Interviewer: The target, a DNA primase or perhaps one domain of it, presents a helical tryptophan with a tyrosine and an arginine close by. Facing it is a 91-residue minibinder.

Target: MALEVKRKRVDVDLILDQEKAEQVAALGAGLERAMAQHVTEGGNAAVKRIAKQIDKLRDEVKDDTIRITLEALPLSQWRQVLEANIVTENGLPKQRIEDICADAIKLMARKTVPETPVEELANVMTELSDGQISPIWYAIRDLNAKLIDPKDALESASRIIRRQ

Starting binder: GKKYTLPEALSALKRAIDTGDEEEAKKFIEIIADYVKRNFGEEPAYLVKSALEAGRKTGNLKERLKAVRDYAEKRKDFDFAASVELIIVYV

The predicted pose of the binder on its target:
């Protein structure tokens, strides 16, 4: 019986309207700050307000959004993507996030809604603003991160159980 | 002397760490820090060098490098962040 590795998948949204994508990114940053702060005993009013703003904006950009299902790469392929995108400018090696994302998308994309050729997704990476590309980069980077060592989790669970 | 590409220096650092070769590890940390300095300046080089030196000593290289990457991303220095990510996948 051959061993089968099951790799993690996540969905990420590409918002093609650059101005709207920047608005969503800014609201997301605001939401993160609001969630990290101490809340009044009156509740999480700022958190709920920002969440509603994001939800409304998401409805407004629905027709300009491509949902991309990404699957994690084996470490050797992820390393190759990073290495292959080292370019030399003025005698200095540089890596550009848009080139990395373009190559990663070609390898990682499994499904899109609406259905979009993977080459079109890759080609658009070089035309994205910071707000459009950063969630794609975060999804790619996080998805290809090493897994938590299961030995540590098992030892932690054992300690918790023994405390009882 | 010999010039190293970034992947070559990273592979050499990884080998030095895995074999406990302190002299080689220090050598390649300096080479990697110099690459970062030439590309991104003094502060990025200091951050990467500090993460590599402290992380090697404490055994949490990836955690410390992820903090440098996160700092770079918050400043929207995504090219620096991508270079740190390459370092992370090697160590």
């Amino acid at each position: 019986m051959a061993l089968e590795v099951k790799r993690k998948r996540v969905d990420v949204d590409l918002i093609l309207d650059q101005e709207k994508a920047e608005q969503v990114a800014a609201l997301g940053a605001g939401l993160e700050r609001a969630m990290a702060q101490h809340v009044t005993e009156g509740g999480n009013a700022a958190v709920k307000r920002i969440a509603k703003q994001i939800d409304k904006l998401r409805d407004e950009v629905k027709d300009d959004t491509i949902r991309i299902t990404l699957e994690a790469l084996p470490l050797s392929q992820w390393r190759q993507v990073l290495e292959a995108n080292i370019v030399t400018e003025n005698g200095l090696p540089k890596q550009r996030i848009e080139d990395i994302c373009a190559d990663a998308i070609k390898l990682m994309a499994r499904k899109t809604v609406p259905e979009t050729p993977v080459e079109e997704l890759a080609n658009v990476m070089t035309e994205l603003s910071d707000g459009q590309i950063s969630p794609i980069w975060y999804a790619i980077r996080d998805l290809n991160a090493k897994l938590i060592d299961p030995k540590d989790a098992l030892e932690s669970a054992s300690r918790i159980i023994r405390r009882q | 002397g010999k010039k190293y590409t970034l992947p070559e220096a990273l592979s050499a650092l990884k080998r030095a760490i895995d074999t406990g070769d302190e002299e080689e590890a220090k050598k390649f940390i300096e080479i990697i820090a110099d690459y970062v300095k030439r590309n991104f300046g003094e502060e990025p080089a200091y951050l990467v060098k500090s993460a590599l030196e402290a992380g090697r000593k404490t055994g949490n290289l990836k955690e410390r490098l992820k903090a440098v990457r996160d700092y770079a991303e918050k400043r929207k220095d995504f090219d620096f962040a991508a270079s740190v990510e390459l370092i992370i996948v090697y160590v």

How do they meet?

Designer: That tryptophan, W137, and its neighbours Y138 and R141 face binder helices 4 and 5, and helix 5 continues across the target's L75, R79, L82 and E83. All structures and binding verdicts here are computed, with no experiment behind them. Each mutant is compared with the reference, the best design so far.

Interviewer: What's the predicted effect of the binder substitutions R38K and E73D?

Designer: Negative. The mutant has no reliable placement. In the reference, R38 on helix 2 touches target L92, while E73 on helix 4 hydrogen-bonds to target W137, leans on Y138 and forms a salt bridge with R141. Aspartate keeps the charge but may be too short, though R38K could also contribute.

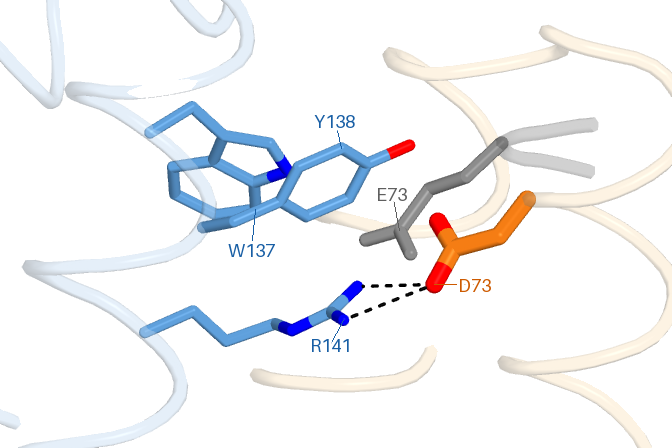
E73D beside target W137, Y138 and R141, with the old side chain gray, the new one orange and target residues blue. The close-ups each come from a single predicted structure, whose polar contacts are dashed; the text counts only contacts that most of the models share.

Interviewer: Should the mutant with K62V and V89T bind worse than the reference?

Designer: No, it is predicted to bind better, and becomes the reference. On helix 5, T89 gives up valine's contact with target L82, keeps L75 and a backbone hydrogen bond to R79, and adds another hydrogen bond to R79. On helix 4, V62 still touches target K146, which binder K66 and I88 now also engage. A valine-sized polar residue beside an arginine, and less positive charge near a lysine, could both help.

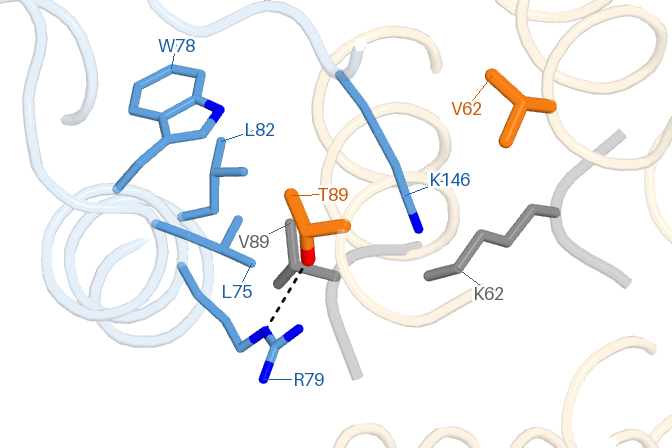
V89T and K62V with target L75, W78, R79, L82 and K146.

Interviewer: Do N39T and T89Y make the modelled binder stickier?

Designer: No, less sticky. T39 on helix 2 hydrogen-bonds to the backbone of target P93, which asparagine rested against, and touches K94. Y89 reaches target W78 and the backbone from N144 to K146, but loses its hydrogen bonds to R79. That trade may be the cost, though N39T comes with it.

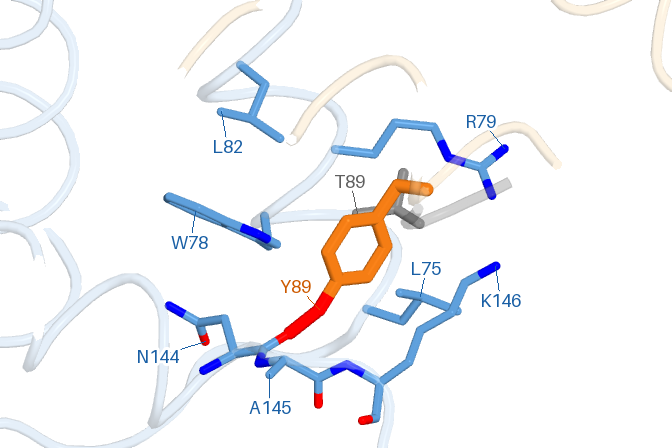
T89Y among target L75, W78, R79, L82, N144, A145 and K146.

Interviewer: Can the mutant with Y35W and F40Y out-bind the reference?

Designer: Yes, in the prediction it can, so both are carried forward. Both lie on helix 2. Tyrosine 35 only grazes target I86 and P93, whereas the broader tryptophan settles against I86. Position 40 has no lasting target contact either way. Binder P7 also gains target V87, and binder D79 no longer sits near the like-charged target E98. Better hydrophobic cover is a plausible reason, but neither substitution is isolated.

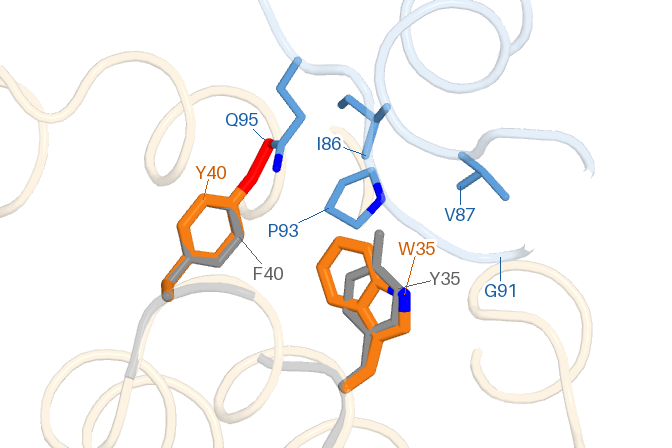
Y35W and F40Y with target I86, V87, G91, P93 and Q95.

Interviewer: What predicted effect do E63W and F78L have?

Designer: Neutral, so the reference stays. W63 on helix 4 rests on target I148, which glutamate hardly reaches. On helix 5, F78 spans target I97, S134, W137 and Y138, while leucine keeps only I97. A gain may offset a loss, or neither may matter much.

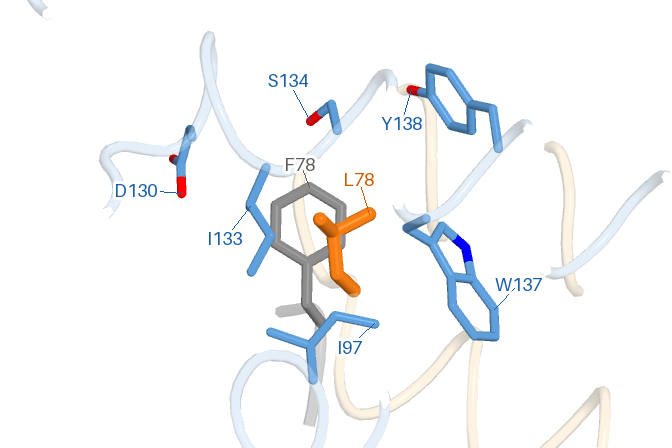
F78L with target I97, D130, I133, S134, W137 and Y138.

Interviewer: Should E85L with T89F bind worse than the reference?

Designer: Yes, far worse by prediction, with no dependable docking. In the reference, E85 on helix 5 lies among target W78, L82, W137 and R141. Leucine removes a negative charge near that arginine, while phenylalanine replaces the hydroxyl at 89 with a bulky ring. Either could be responsible.

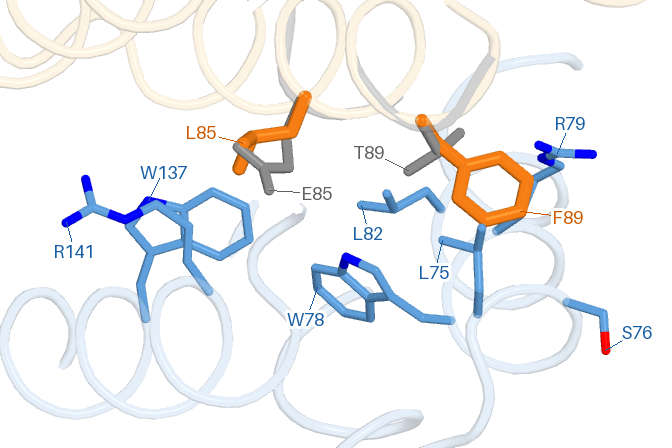
T89F and E85L laid onto the earlier design's pose, with target L75, S76, W78, R79, L82, W137 and R141.

Interviewer: Are E73K and Y90W expected to make the binder stickier?

Designer: No, far less sticky, and its position becomes uncertain. Lysine puts a positive charge where E73 pairs with target R141. Y90, ending helix 5, lies against target R79 and hydrogen-bonds to E83, a bond tryptophan may not reproduce. With the aspartate mutant, this suggests that both charge and reach matter at 73, although each has a companion substitution.

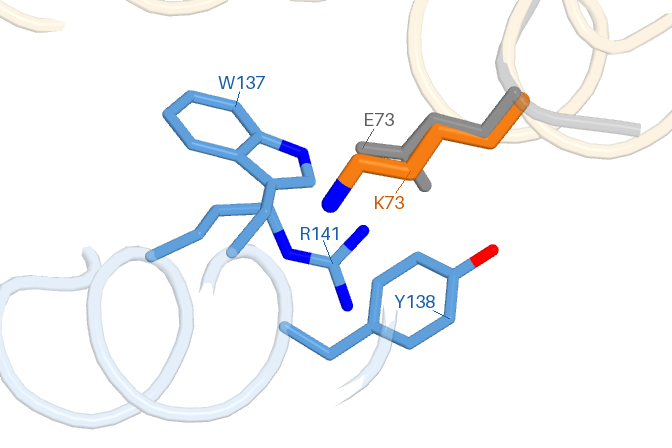
E73K laid onto the earlier design's pose, with target W137, Y138 and R141.

Interviewer: Can the mutant with V62D and F80N out-bind the reference?

Designer: No, it is predicted to fall far short. V62 only brushes target K146, and aspartate makes no stable contact. Position 80, on helix 5, has none before or after, so direct contacts explain little. Binder Y40 gains target I86, but P7 and W35 lose their holds, and D79 again nears target E98. Losing the phenylalanine may disturb the binder's own core.

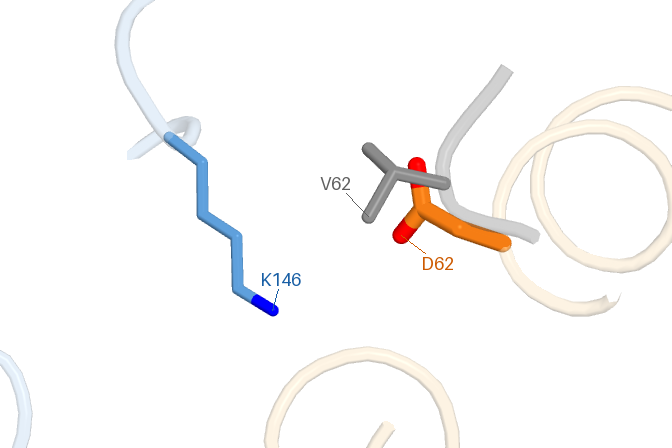
V62D near target K146.

Interviewer: What's the computed effect of F78L together with E85L?

Designer: Strongly negative, and no trustworthy complex emerges. Both original side chains touch target W137, so this alters two of its partners at once. F78L is tolerated alongside E63W, whereas both mutants containing E85L fare very poorly. That casts suspicion on losing the glutamate, without proving it.

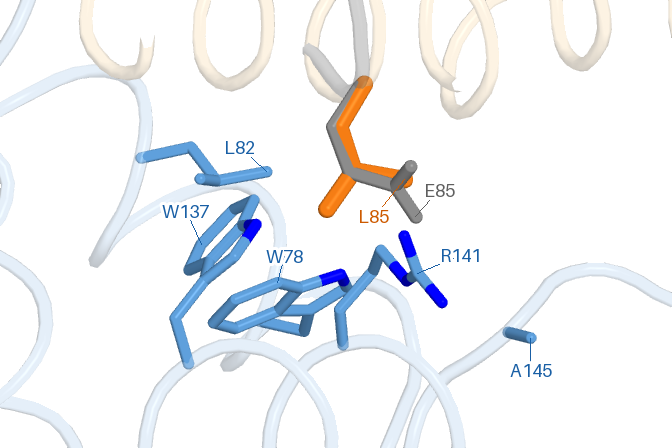
E85L laid onto the earlier design's pose, with target W78, L82, W137, R141 and A145.

Interviewer: Should R69Y with L86F bind worse than the reference?

Designer: Yes, the prediction is far worse. On helix 4, Y69 removes a like-charge pairing with target R141 and hydrogen-bonds to W137. On helix 5, F86 keeps leucine's contacts with target L82, E83 and I86 and adds R79. Those look like gains, but R141 loses its salt bridge to binder D70 while forming one with E85, and binder P7 leaves target V87. The larger rings may shift the fit, but the contacts don't clearly explain so large a drop.

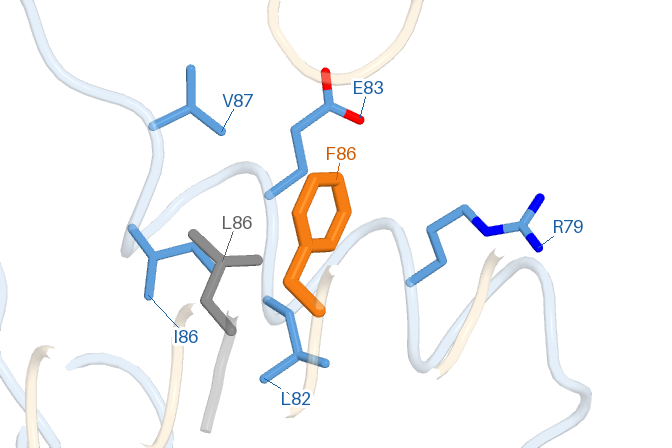
L86F with target R79, L82, E83, I86 and V87.

Interviewer: Do E85W and L86V make it stickier in the model?

Designer: No, much less sticky, with no convincing binding position. Tryptophan brings bulk and no charge to the spot between target W78 and W137. Valine is shorter than the leucine that reaches target L82, E83 and I86. The middle of helix 5 may simply no longer fit.

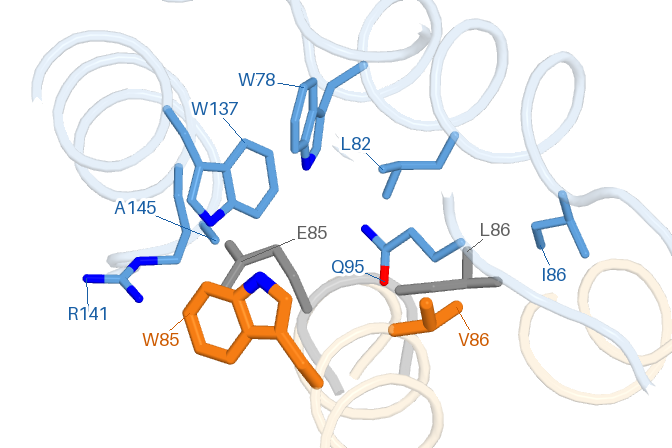
E85W and L86V with target W78, L82, I86, Q95, W137, R141 and A145.

Interviewer: Can the mutant with L86I and Y90L out-bind the reference?

Designer: No, its predicted binding falls far short. Isoleucine keeps target L82 and I86 but loses E83. L90 still touches E83, yet cannot hydrogen-bond to it and loses R79. Binder P7 slides from target E83 and V87 to I86, and the bridge from binder D70 to target R141 goes. Leucine's shape at 86, the hydroxyl at 90, or both, seem to matter.

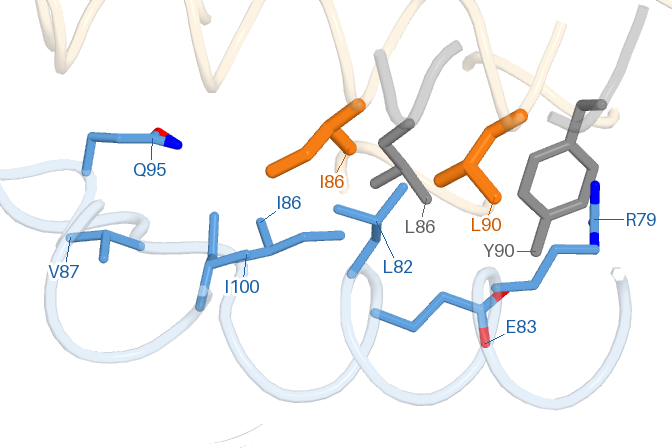
L86I and Y90L with target R79, L82, E83, I86, V87, Q95 and I100.

Interviewer: What's the predicted effect of A82F and S83L?

Designer: Strongly negative. Both are on helix 5. Alanine touches target W137, and phenylalanine adds R96, I97 and I100. Leucine presses on target I86, which serine only skims. Binder W35 and R38 gain target E89, but P7 loses target E83 and V87, and D70 loses its salt bridge. The extra bulk may lever the binder out of position.

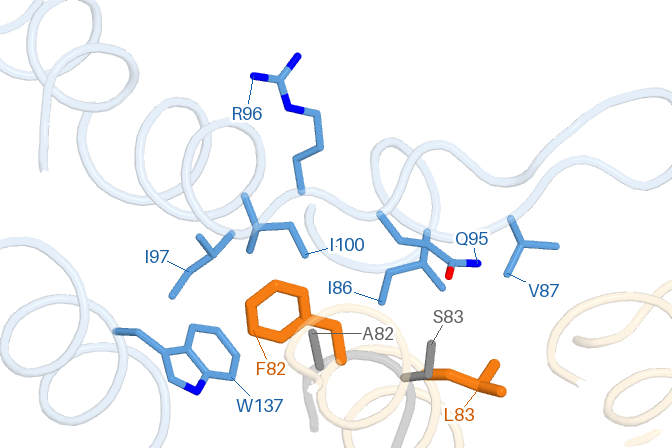
A82F and S83L with target I86, V87, Q95, R96, I97, I100 and W137.

Interviewer: Should W35S with A82N bind worse than the reference?

Designer: Yes, far worse in the prediction, which cannot place it with confidence. Serine removes the ring covering target I86, and asparagine puts a larger, polar group where alanine meets target W137. Position 82 may have little spare room, but losing W35 could suffice.

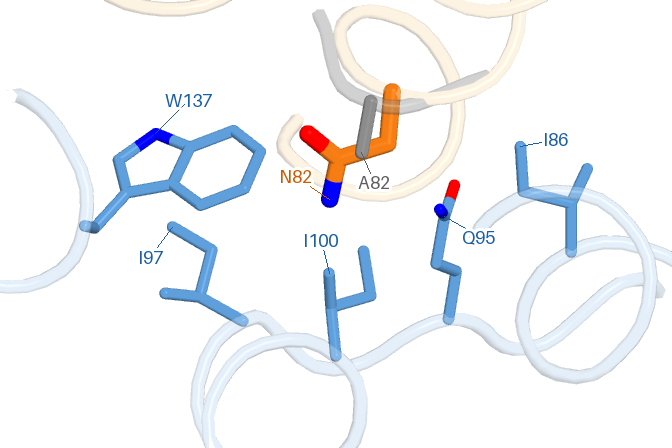
A82N with target I86, Q95, I97, I100 and W137.

Interviewer: Are L6Y and D79S predicted to make the binder stickier?

Designer: No, about equally sticky, so neither is kept. On helix 1, tyrosine only glances off target V87, where leucine sits firmly. On helix 5, serine hydrogen-bonds to the backbone of target Q95, which aspartate scarcely touches. Binder P7, W35 and E85 lose target V87, I86 and W137 respectively. The new bond may compensate, or those contacts may be individually dispensable.

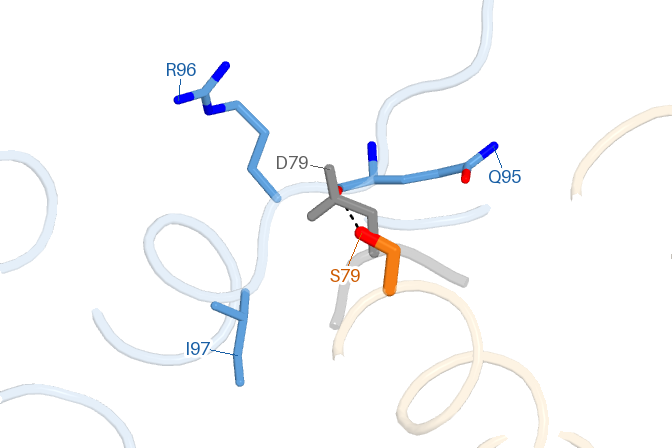
D79S with target Q95, R96 and I97.

Interviewer: Which design comes out best overall?

Designer: The one carrying Y35W, F40Y, K62V and V89T. It is predicted to bind far better than the start, with a confidently modelled interface.

Final binder: GKKYTLPEALSALKRAIDTGDEEEAKKFIEIIADWVKRNYGEEPAYLVKSALEAGRKTGNLVERLKAVRDYAEKRKDFDFAASVELIITYV

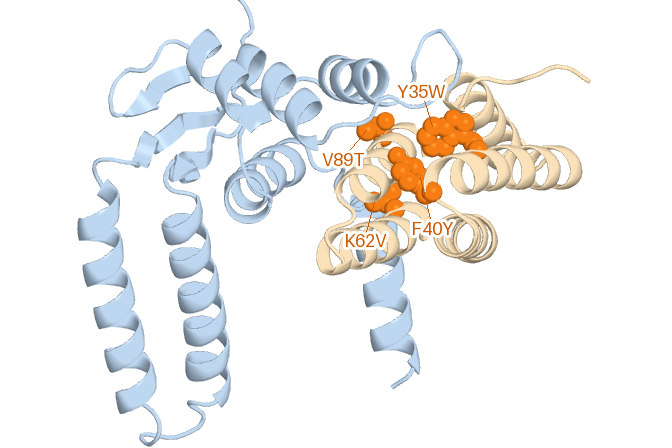
The final complex, with the target pale blue, the binder pale orange and side chains that differ from the start as orange spheres.

Interviewer: So what does this target want from a binder?

Designer: Since the substitutions come in pairs, single positions are inferences. Around target W137 and R141, the predictions favor glutamates at binder 73 and 85, supported by D70, with a small alanine at 82. F78 covers this patch too, though leucine can be tolerated. Along target L75 to I86, they favor leucine at 86, a compact threonine at 89 for R79, and tyrosine at 90 for E83. At the edges, they favor tryptophan at 35 against target I86 and valine at 62 near target K146.

They disfavor shortening or reversing the acid at 73, hydrophobic replacements at 85, reshaping 86 and rings at 82 or 89, and they counsel caution with F80 even though it has no lasting target contact. Extra contacts often accompany weaker predicted binding here, so preserving the close fit of helix 5 appears to matter more than enlarging it.